The antibody Fv examined here covered a surface of the ribonuclease VapC in which acidic side chains lay among small and aliphatic ones. This surface was assembled from several helices and loops, an N-terminal strand and the C-terminal tail. All structures and binding outcomes below came from computational prediction, not from measurement.

Target sequence: MSVVVLDTDVASALLRRRVSGVLSEALAESIPAITFVTVGELTKWTLVRRWGPRRLDNLKIFMASMLVLPYDQRVAAQWGELQAYAQLRGRPRPVNDSWIAACCLVRDLPLATFNTRDYLDFAEHEGLDLLATT

Starting Fv: VH: EVQLVQSGAEVKKPGSSVKVSCKASGGTFSVFKFSWVRQAPGQGLEWMGVIRPKYGNTDYAQKFQGRVTITADESTSTAYMELSSLRSEDTAVYYCARFGGHGSPQGLGYWGQGTLVTVSS VL: NFMLTQPHSVSESPGKTVTISCTRSSGNIGVRYVQWYQQRPGSAPTTVIYRYTERPSGVPDRFSGSIDSSSNSASLTISGLKTEDEADYYCQSTDNNWRGLVFGGGTKLTVL

Co-folded model of the target and the binder:
């Protein structure tokens, strides 16, 4: 089985048990991973929404079941390239989407997202692999 | 715009090796994946393996694992496929192809012209 | 791992419509995009459909692609057949590890 990286929206859907038939089948064939960015975004979410102990324990269990892709100097350099080239194309991209894409590109891993439109520019110009989401 | 030009036809003896080159032009080389696909006479397309040159990440079809080596040279924008321990059934046209080109990272948008490798005693 | 099964050959008259099927043996066809390639004798393949249904620039709109979840298949449809459409056609998807490719066995289209 091979690794598939989830963006924050897909990871959130899995945490909340929002099962997608086609996507659920795809993830069953793969090892799901999240990035350090998604860890941060989920952490922010729990604090902003003031989650209780039961929901925090569920998140801890969910996170323990996931591969978490760290940043490092290669990821940071890749992020800088993504940001610069997108800006030079006149299509600047969000910082966090760029971190997620950089984590994928450095490791040559595909990204699962509900919003392929948000990542198409990276796919077209930097070779980011996107899963089908029909 | 994007063009893939492969090395010329080769005739090889069984047990030897062949290394086919694929020079890319008209686009960014290192960030896109390049795949090697072969086609025996009168047969279908058969995937052999893939490389992403920027980080050197490779994957090979199980059938060719141990006999195929795919490499890339960023300085010359050239991908290579080396197939060892050649047999007569390895006689085929070998294509290099680059992923993308239509907003589809899972498809091969650009193809080289093919390299005929003939293995005969 | 899975296979993509295509009919070995199809034939039809100029002006008519042909449909070439591509059936996935296991797993869901809707998870991994299907591409279609046309290959004329002596030439490299070229893309006629990508991402199930999309046409590259320069491909006539008489080429169309579709997907059917109930039969777990994708299809290439060519309407208004011309003699120049005579070629081999291959479907392709991504393998179970998301990094490799699976090709259908190919379909020889004859236009009589």
């Amino acid at each position: 089985m091979s690794v598939v990286v989830l963006d924050t929206d897909v990871a959130s859907a899995l945490l909340r048990r929002r099962v997608s038939g086609v996507l659920s089948e795809a993830l069953a064939e793969s090892i799901p991973a999240i990035t350090f960015v998604t860890v941060g975004e989920l952490t922010k979410w729990t604090l902003v929404r003031r989650w209780g102990p039961r929901r925090l324990d569920n998140l801890k269990i969910f996170m323990a079941s996931m591969l978490v892709l760290p940043y490092d100097q290669r990821v940071a350099a890749q992020w800088g390239e993504l940001q610069a080239y997108a800006q030079l194309r006149g299509r600047p991209r969000p910082v966090n989407d760029s971190w997620i894409a950089a984590c994928c590109l450095v490791r040559d891993l595909p990204l699962a997202t509900f919003n392929t439109r948000d990542y198409l520019d990276f796919a077209e110009h930097e070779g980011l692999d996107l899963l089908a989401t029909t | 715009e994007v063009q893939l030009v492969q090395s010329g036809a080769e005739v090889k003896k069984p047990g030897s090796s062949v290394k086919v080159s694929c020079k890319a032009s008209g686009g960014t080389f290192s960030v896109f994946k390049f795949s090697w696909v072969r086609q025996a006479p009168g047969q279908g397309l058969e995937w052999m393996g893939v490389i992403r040159p920027k980080y050197g990440n490779t994957d090979y079809a199980q059938k060719f694992q141990g006999r195929v080596t795919i490499t890339a040279d960023e300085s010359t924008s050239t991908a290579y496929m080396e197939l060892s321990s050649l047999r007569s059934e390895d006689t085929a046209v070998y294509y290099c192809a680059r992923f993308g080109g239509h907003g589809s990272p899972q498809g091969l948008g650009y193809w080289g012209q093919g390299t005929l490798v003939t293995v005969s005693s | 791992n899975f296979m993509l099964t295509q009919p070995h050959s199809v034939s039809e008259s100029p002006g008519k419509t042909v449909t070439i099927s591509c059936t996935r043996s296991s797993g869901n066809i809707g998870v991994r995009y299907v591409q279609w390639y046309q290959q004329r004798p002596g030439s490299a393949p070229t893309t006629v459909i990508y991402r199930y249904t999309e046409r590259p620039s320069g491909v006539p709109d008489r080429f169309s692609g579709s997907i059917d979840s109930s039969s777990n298949s994708a299809s290439l449809t060519i309407s208004g057949l011309k003699t120049e459409d005579e070629a081999d056609y291959y479907c392709q998807s991504t393998d179970n590890n998301w990094r490799g490719l699976v090709f259908g066995g190919g379909t020889k289209l004859t236009v009589l």

Residues were numbered sequentially along each chain; H: and L: mark the binder's heavy and light chains, and unprefixed residues belong to the target. Each mutant was made from, and compared with, the best design up to that point, termed the template.

## Mutant 1

The L:Asn97Phe variant was predicted to bind about as well as the template, which was kept. In CDR-L3, a hydrogen bond from the asparagine's backbone to Ser2 gave way to glancing contact with Met1 and Ser2, suggesting that the bond mattered little.

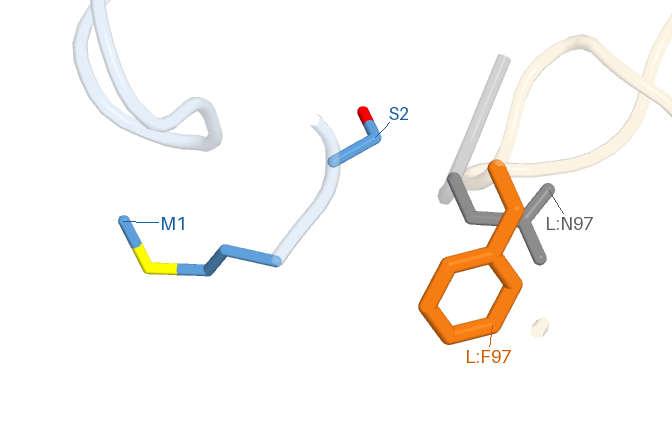
L:Asn97Phe beside Met1 and Ser2, with the old side chain gray, the new one orange and target residues blue. Throughout, dashed lines are the polar contacts of just the one model drawn; the text goes by what most predictions agree on, which may be fewer bonds.

## Mutant 2

Modelled with the target, the variant combining H:Asn57Ser and L:Tyr52His appeared a weaker binder and was dropped. H:Asn57 in CDR-H2 had rested against Asp108, and L:Tyr52 in CDR-L2 against Thr134. Both smaller replacements scarcely reached these partners, so either loss of packing could have been responsible.

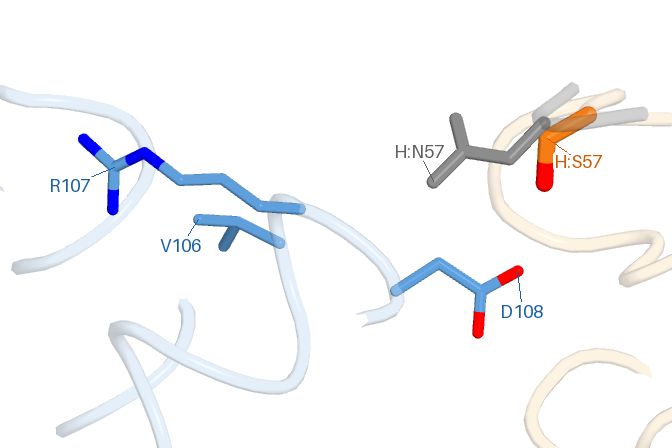
H:Asn57Ser near Val106, Arg107 and Asp108.

## Mutant 3

With L:Arg32Tyr, L:Tyr33Leu and L:Arg99Tyr, the predicted interaction suffered greatly. Salt bridges from L:Arg32 in CDR-L1 to Glu29 and from L:Arg99 in CDR-L3 to Asp108 disappeared, although L:Tyr99 hydrogen-bonded to Asp108 and L:Leu33 still met Ala132. Removing positive charge opposite an acidic surface was a plausible cause.

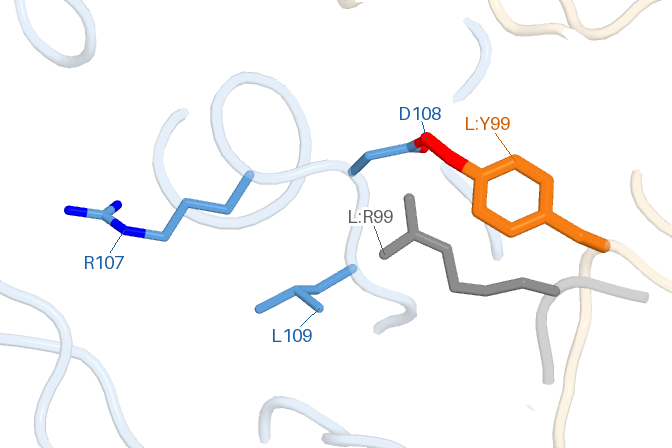
L:Arg99Tyr with Arg107, Asp108 and Leu109.

## Mutant 4

H:Val31Pro seemed to help computed binding and entered the template. This CDR-H1 position lay against Glu126 before and after, while L:Arg51 gained packing with Leu120. Proline restricts the backbone and may have steadied the loop, but the local contacts did not explain the gain.

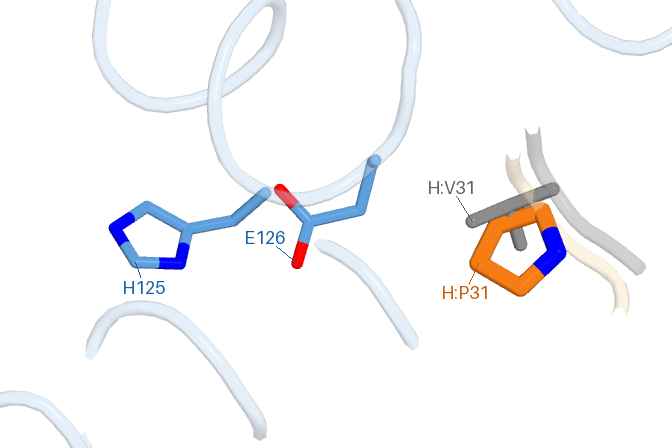
H:Val31Pro beside His125 and Glu126.

## Mutant 5

According to the model, H:Lys54Val, L:Tyr52Val and L:Arg99Tyr together probably impaired recognition severely. The complex could not be placed reliably, leaving the new contacts unknown. In the template, H:Lys54 had paired with Glu81 and L:Arg99 with Asp108, salt bridges that neutral replacements could not form, and L:Tyr52 had leaned on Ala132.

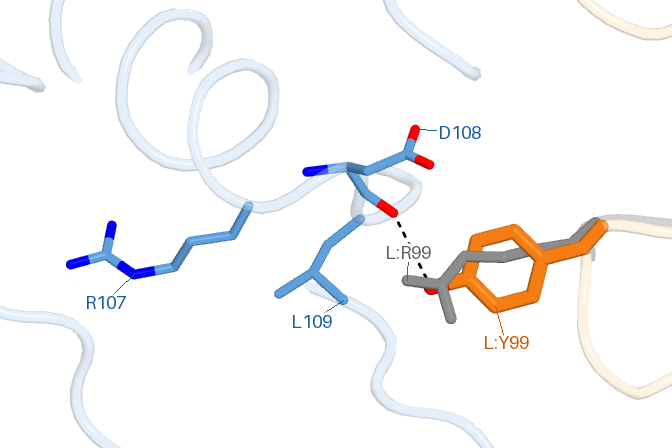
L:Arg99Tyr and target residues Arg107, Asp108 and Leu109.

## Mutant 6

Relative to the template, the variant with H:Pro31Leu and L:Tyr52Asp was predicted to bind far worse. Leucine preserved contact with Glu126, whereas L:Asp52 lost the tyrosine's packing against Ala132 and found no stable partner. Loss of the ring, added negative charge and a looser CDR-H1 were all possible causes.

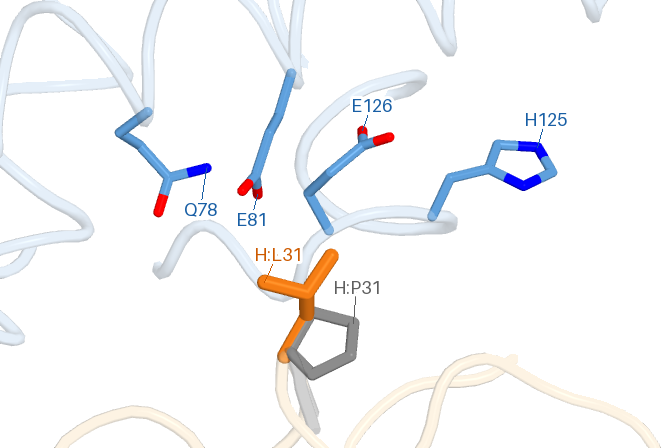
H:Pro31Leu with Gln78, Glu81, His125 and Glu126.

## Mutant 7

The variant carrying H:Arg52Lys, L:Tyr52Arg and L:Asn97Asp was a weaker predicted binder than the template. H:Arg52 in CDR-H2 had bridged Asp108 and Asp129 and bonded to the Gly127 backbone; lysine reached only the Leu105 backbone, suggesting that charge alone could not replace the branched guanidinium group. However, L:Arg52 also traded packing against Ala132 for a bond to the Thr134 backbone, and L:Asp97, though peripheral, added negative charge.

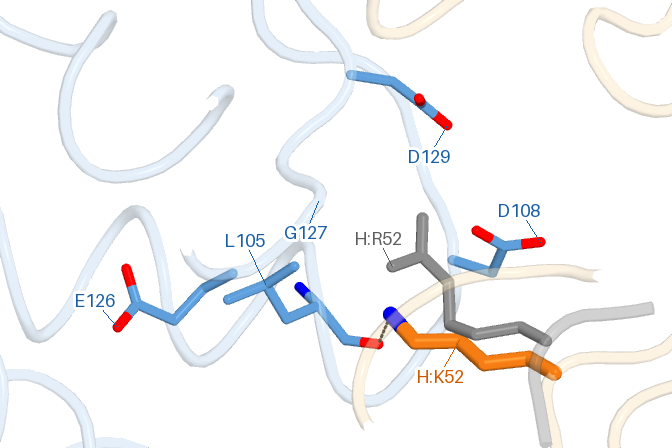
H:Arg52Lys among Leu105, Asp108, Gly127 and Asp129.

## Mutant 8

In the modelled complex, H:Lys33Arg with H:Phe99Gln gave a seemingly stronger binder, which became the template. H:Lys33 in CDR-H1 had paired with Asp129 alone, whereas arginine engaged both Asp108 and Asp129, as H:Arg52 relinquished the latter. In CDR-H3, H:Gln99 grazed Gly127, where phenylalanine had made no lasting contact. The wider reach of arginine was a plausible explanation, although neither mutation was tested alone.

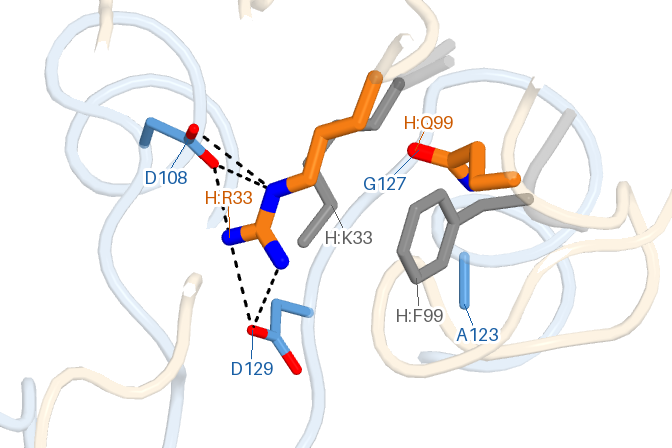
H:Lys33Arg and H:Phe99Gln with Asp108, Ala123, Gly127 and Asp129.

## Mutant 9

With H:Gly103Tyr, H:Pro105Gly and L:Trp98His, the computed interaction benefited, and all three were carried forward. In CDR-H3, H:Gly103 had skimmed the target and H:Pro105 had rested on Leu128 and Asp129, but neither replacement made consistent contact. L:His98 retained the tryptophan's packing against Val4 and Pro110 while losing that against Ser2 and Leu131. Although L:Asn28 gained Val22, these changes, mostly losses, did not account for the improvement.

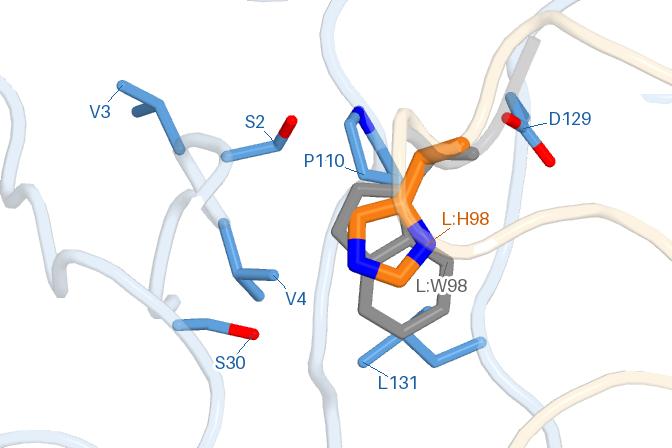
L:Trp98His near Ser2, Val4, Pro110 and Leu131.

## Mutant 10

H:Asn57Gln with L:Tyr33Arg appeared to hurt predicted binding. The positions kept their packing against Asp108 and Ala132 and added hydrogen bonds to the backbones of Val106 and Leu130, respectively. Losses nearby may have outweighed these gains: L:Arg32 gave up the salt bridge it had by then formed with Asp129, and H:Tyr55 and L:Tyr52 both lost packing.

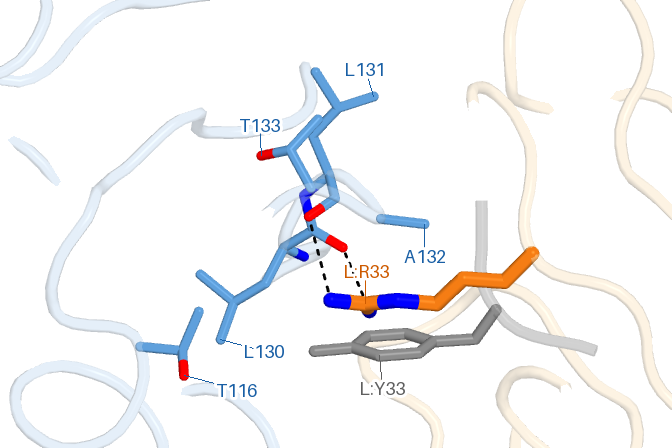
L:Tyr33Arg beside Thr116, Leu130, Leu131 and Ala132.

## Mutant 11

In the model, H:Tyr55Phe, H:Gln106Phe and L:Asn96Asp probably impaired recognition greatly. Lacking the hydroxyl, H:Phe55 still covered Leu105 and Val106 but could not bond to Gln78. H:Phe106 pressed against Asp129, which glutamine had only brushed, and L:Asp96 kept its backbone bond to Ser2. The L:Arg32 bridge to Asp129 also vanished, so lost polar contacts may have underlain the decline.

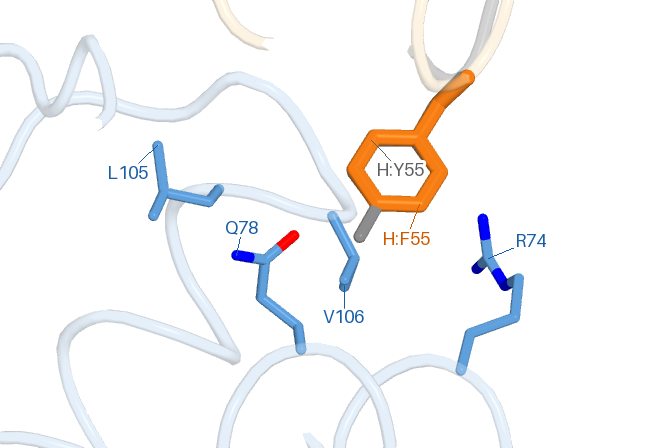
H:Tyr55Phe with Arg74, Gln78, Leu105 and Val106.

## Mutant 12

The variant with L:Asn28Asp and L:Asn97Met was expected to bind about as well as the template and was not adopted. In CDR-L1, L:Asp28 stayed against Val22 but replaced a hydrogen bond to Glu25 with a close approach of like charges. L:Met97 packed against Met1, where asparagine had merely grazed Ser2. The effects may have been small or may have cancelled.

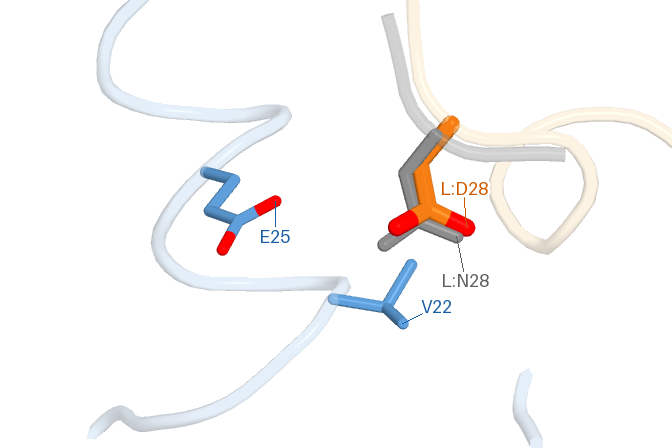
L:Asn28Asp next to Val22 and Glu25.

## Mutant 13

H:Phe32Tyr, H:Asn57Thr and L:Asn97Ser produced a weaker binder than the template in the prediction. H:Tyr32 gained bonds to the Glu124 and His125 backbones but lost packing against Gly127, H:Thr57 drew back from Asp108, and L:Ser97 remained marginal near Ser2. Reduced contact of H:Arg33, H:Arg52 and L:Arg32 with the aspartates may also have contributed.

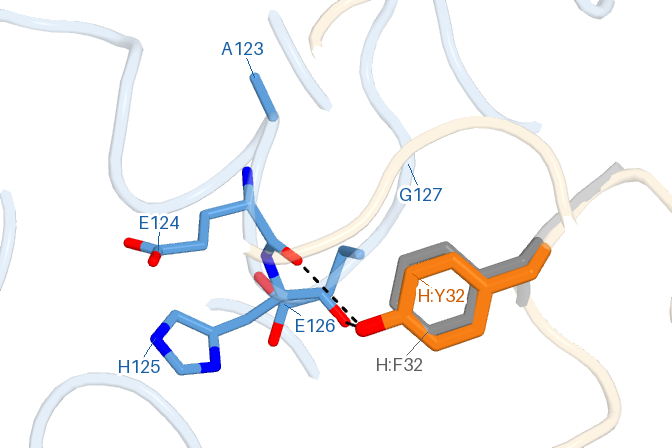
H:Phe32Tyr beside the segment from Ala123 to Gly127.

## Mutant 14

Modelled in the complex, the L:Tyr33Leu variant was seemingly a weaker binder. Leucine still packed against Ala132, but its CDR-L1 neighbours lost contacts: L:Asn28 with Val22, L:Val31 with the Ala132 backbone and L:Arg32 with Asp129. This single mutation suggested that the tyrosine helped position the whole loop.

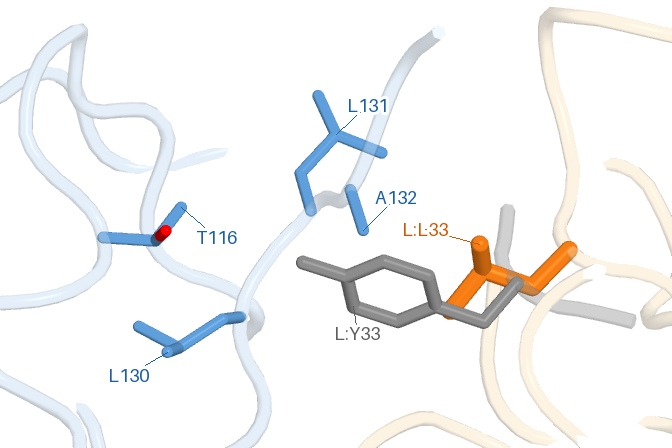
L:Tyr33Leu with Thr116, Leu130, Leu131 and Ala132.

## Mutant 15

On introduction of H:Arg33Phe, H:Arg52Asn and L:Tyr33Arg, the predicted interaction suffered heavily. No dependable binding mode emerged, so new contacts could not be assigned. The mutations removed the heavy chain's salt bridges to Asp108 and Asp129, a likely cause, as well as the ring that had lain against Ala132.

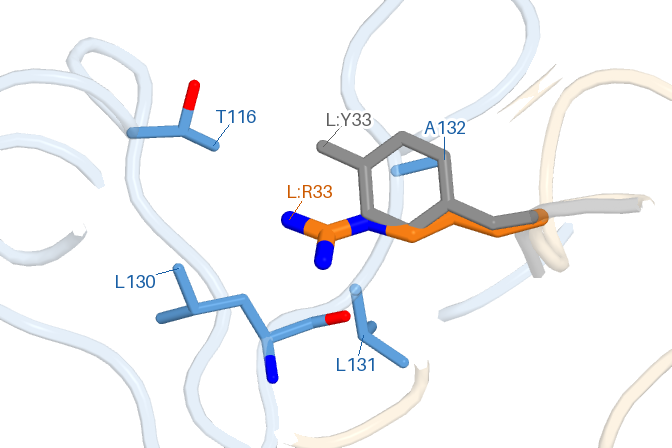
L:Tyr33Arg near Thr116, Leu130, Leu131 and Ala132, with the variant superimposed on the template's pose.

## Mutant 16

Compared with the template, the variant bearing H:Arg52Ser, L:Val31Trp and L:Arg51Phe was computed to bind much worse. Serine hydrogen-bonded to Asp108 but lacked the arginine's salt bridge and its bond to Gly127, and CDR-H1 packing diminished. L:Trp31 added contacts with Glu25 and the Val22 backbone, and L:Phe51 settled against Leu120, previously only brushed. These additions apparently could not compensate.

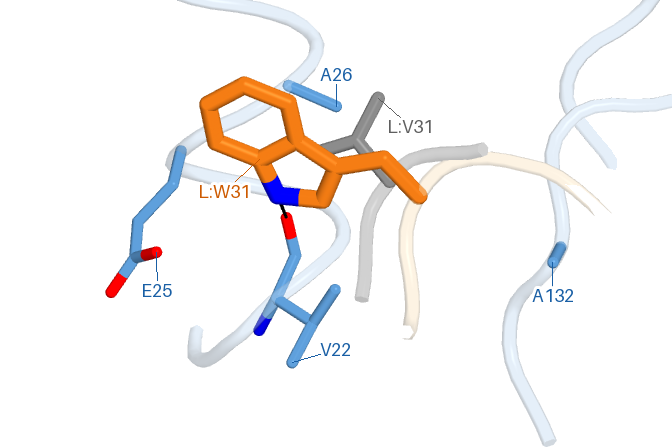
L:Val31Trp among Val22, Glu25, Ala26 and Ala132.

## Final design and target preferences

Mutant 9 was the best design, with a confidently modelled interface and far better predicted binding than the starting Fv. It carried H:Val31Pro, H:Lys33Arg, H:Phe99Gln, H:Gly103Tyr, H:Pro105Gly and L:Trp98His.

Final Fv: VH: EVQLVQSGAEVKKPGSSVKVSCKASGGTFSPFRFSWVRQAPGQGLEWMGVIRPKYGNTDYAQKFQGRVTITADESTSTAYMELSSLRSEDTAVYYCARQGGHYSGQGLGYWGQGTLVTVSS VL: NFMLTQPHSVSESPGKTVTISCTRSSGNIGVRYVQWYQQRPGSAPTTVIYRYTERPSGVPDRFSGSIDSSSNSASLTISGLKTEDEADYYCQSTDNNHRGLVFGGGTKLTVL

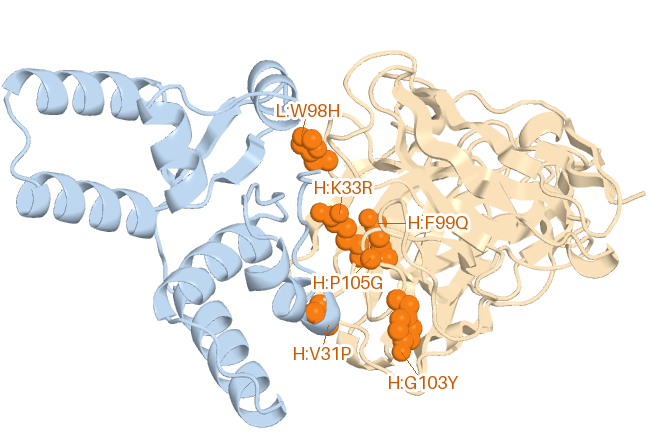
The final complex, with the target pale blue, the binder pale orange and side chains differing from the start as orange spheres.

The predictions chiefly favored positive side chains opposite the target's carboxylates. H:Arg33, H:Arg52, L:Arg32 and L:Arg99 surrounded Asp108 and Asp129, supported by H:Asn57, while H:Lys54 paired with Glu81.

Around this centre they favored proline at H:31 against Glu126, and aromatic rings elsewhere: H:Phe32 on His125 and Gly127, H:Tyr55 on Leu105 and Val106 with its bond to Gln78, and L:Tyr33 and L:Tyr52 on the tail around Ala132. L:Val31 linked that tail to Val22 and Ala26. Histidine sufficed at L:98 against Val4 and Pro110, and L:97 tolerated large nonpolar residues without evident gain. Of the preferred residues, only H:Pro31 and L:Tyr33 were supported by single mutations; the rest were inferred from combinations.

The predictions disfavored combinations that removed these arginines, even when lysine preserved the charge, or that replaced H:Asn57 or the contacting tyrosines. New hydrogen bonds or extra bulk brought no predicted benefit when they came at the expense of the network around Asp108 and Asp129.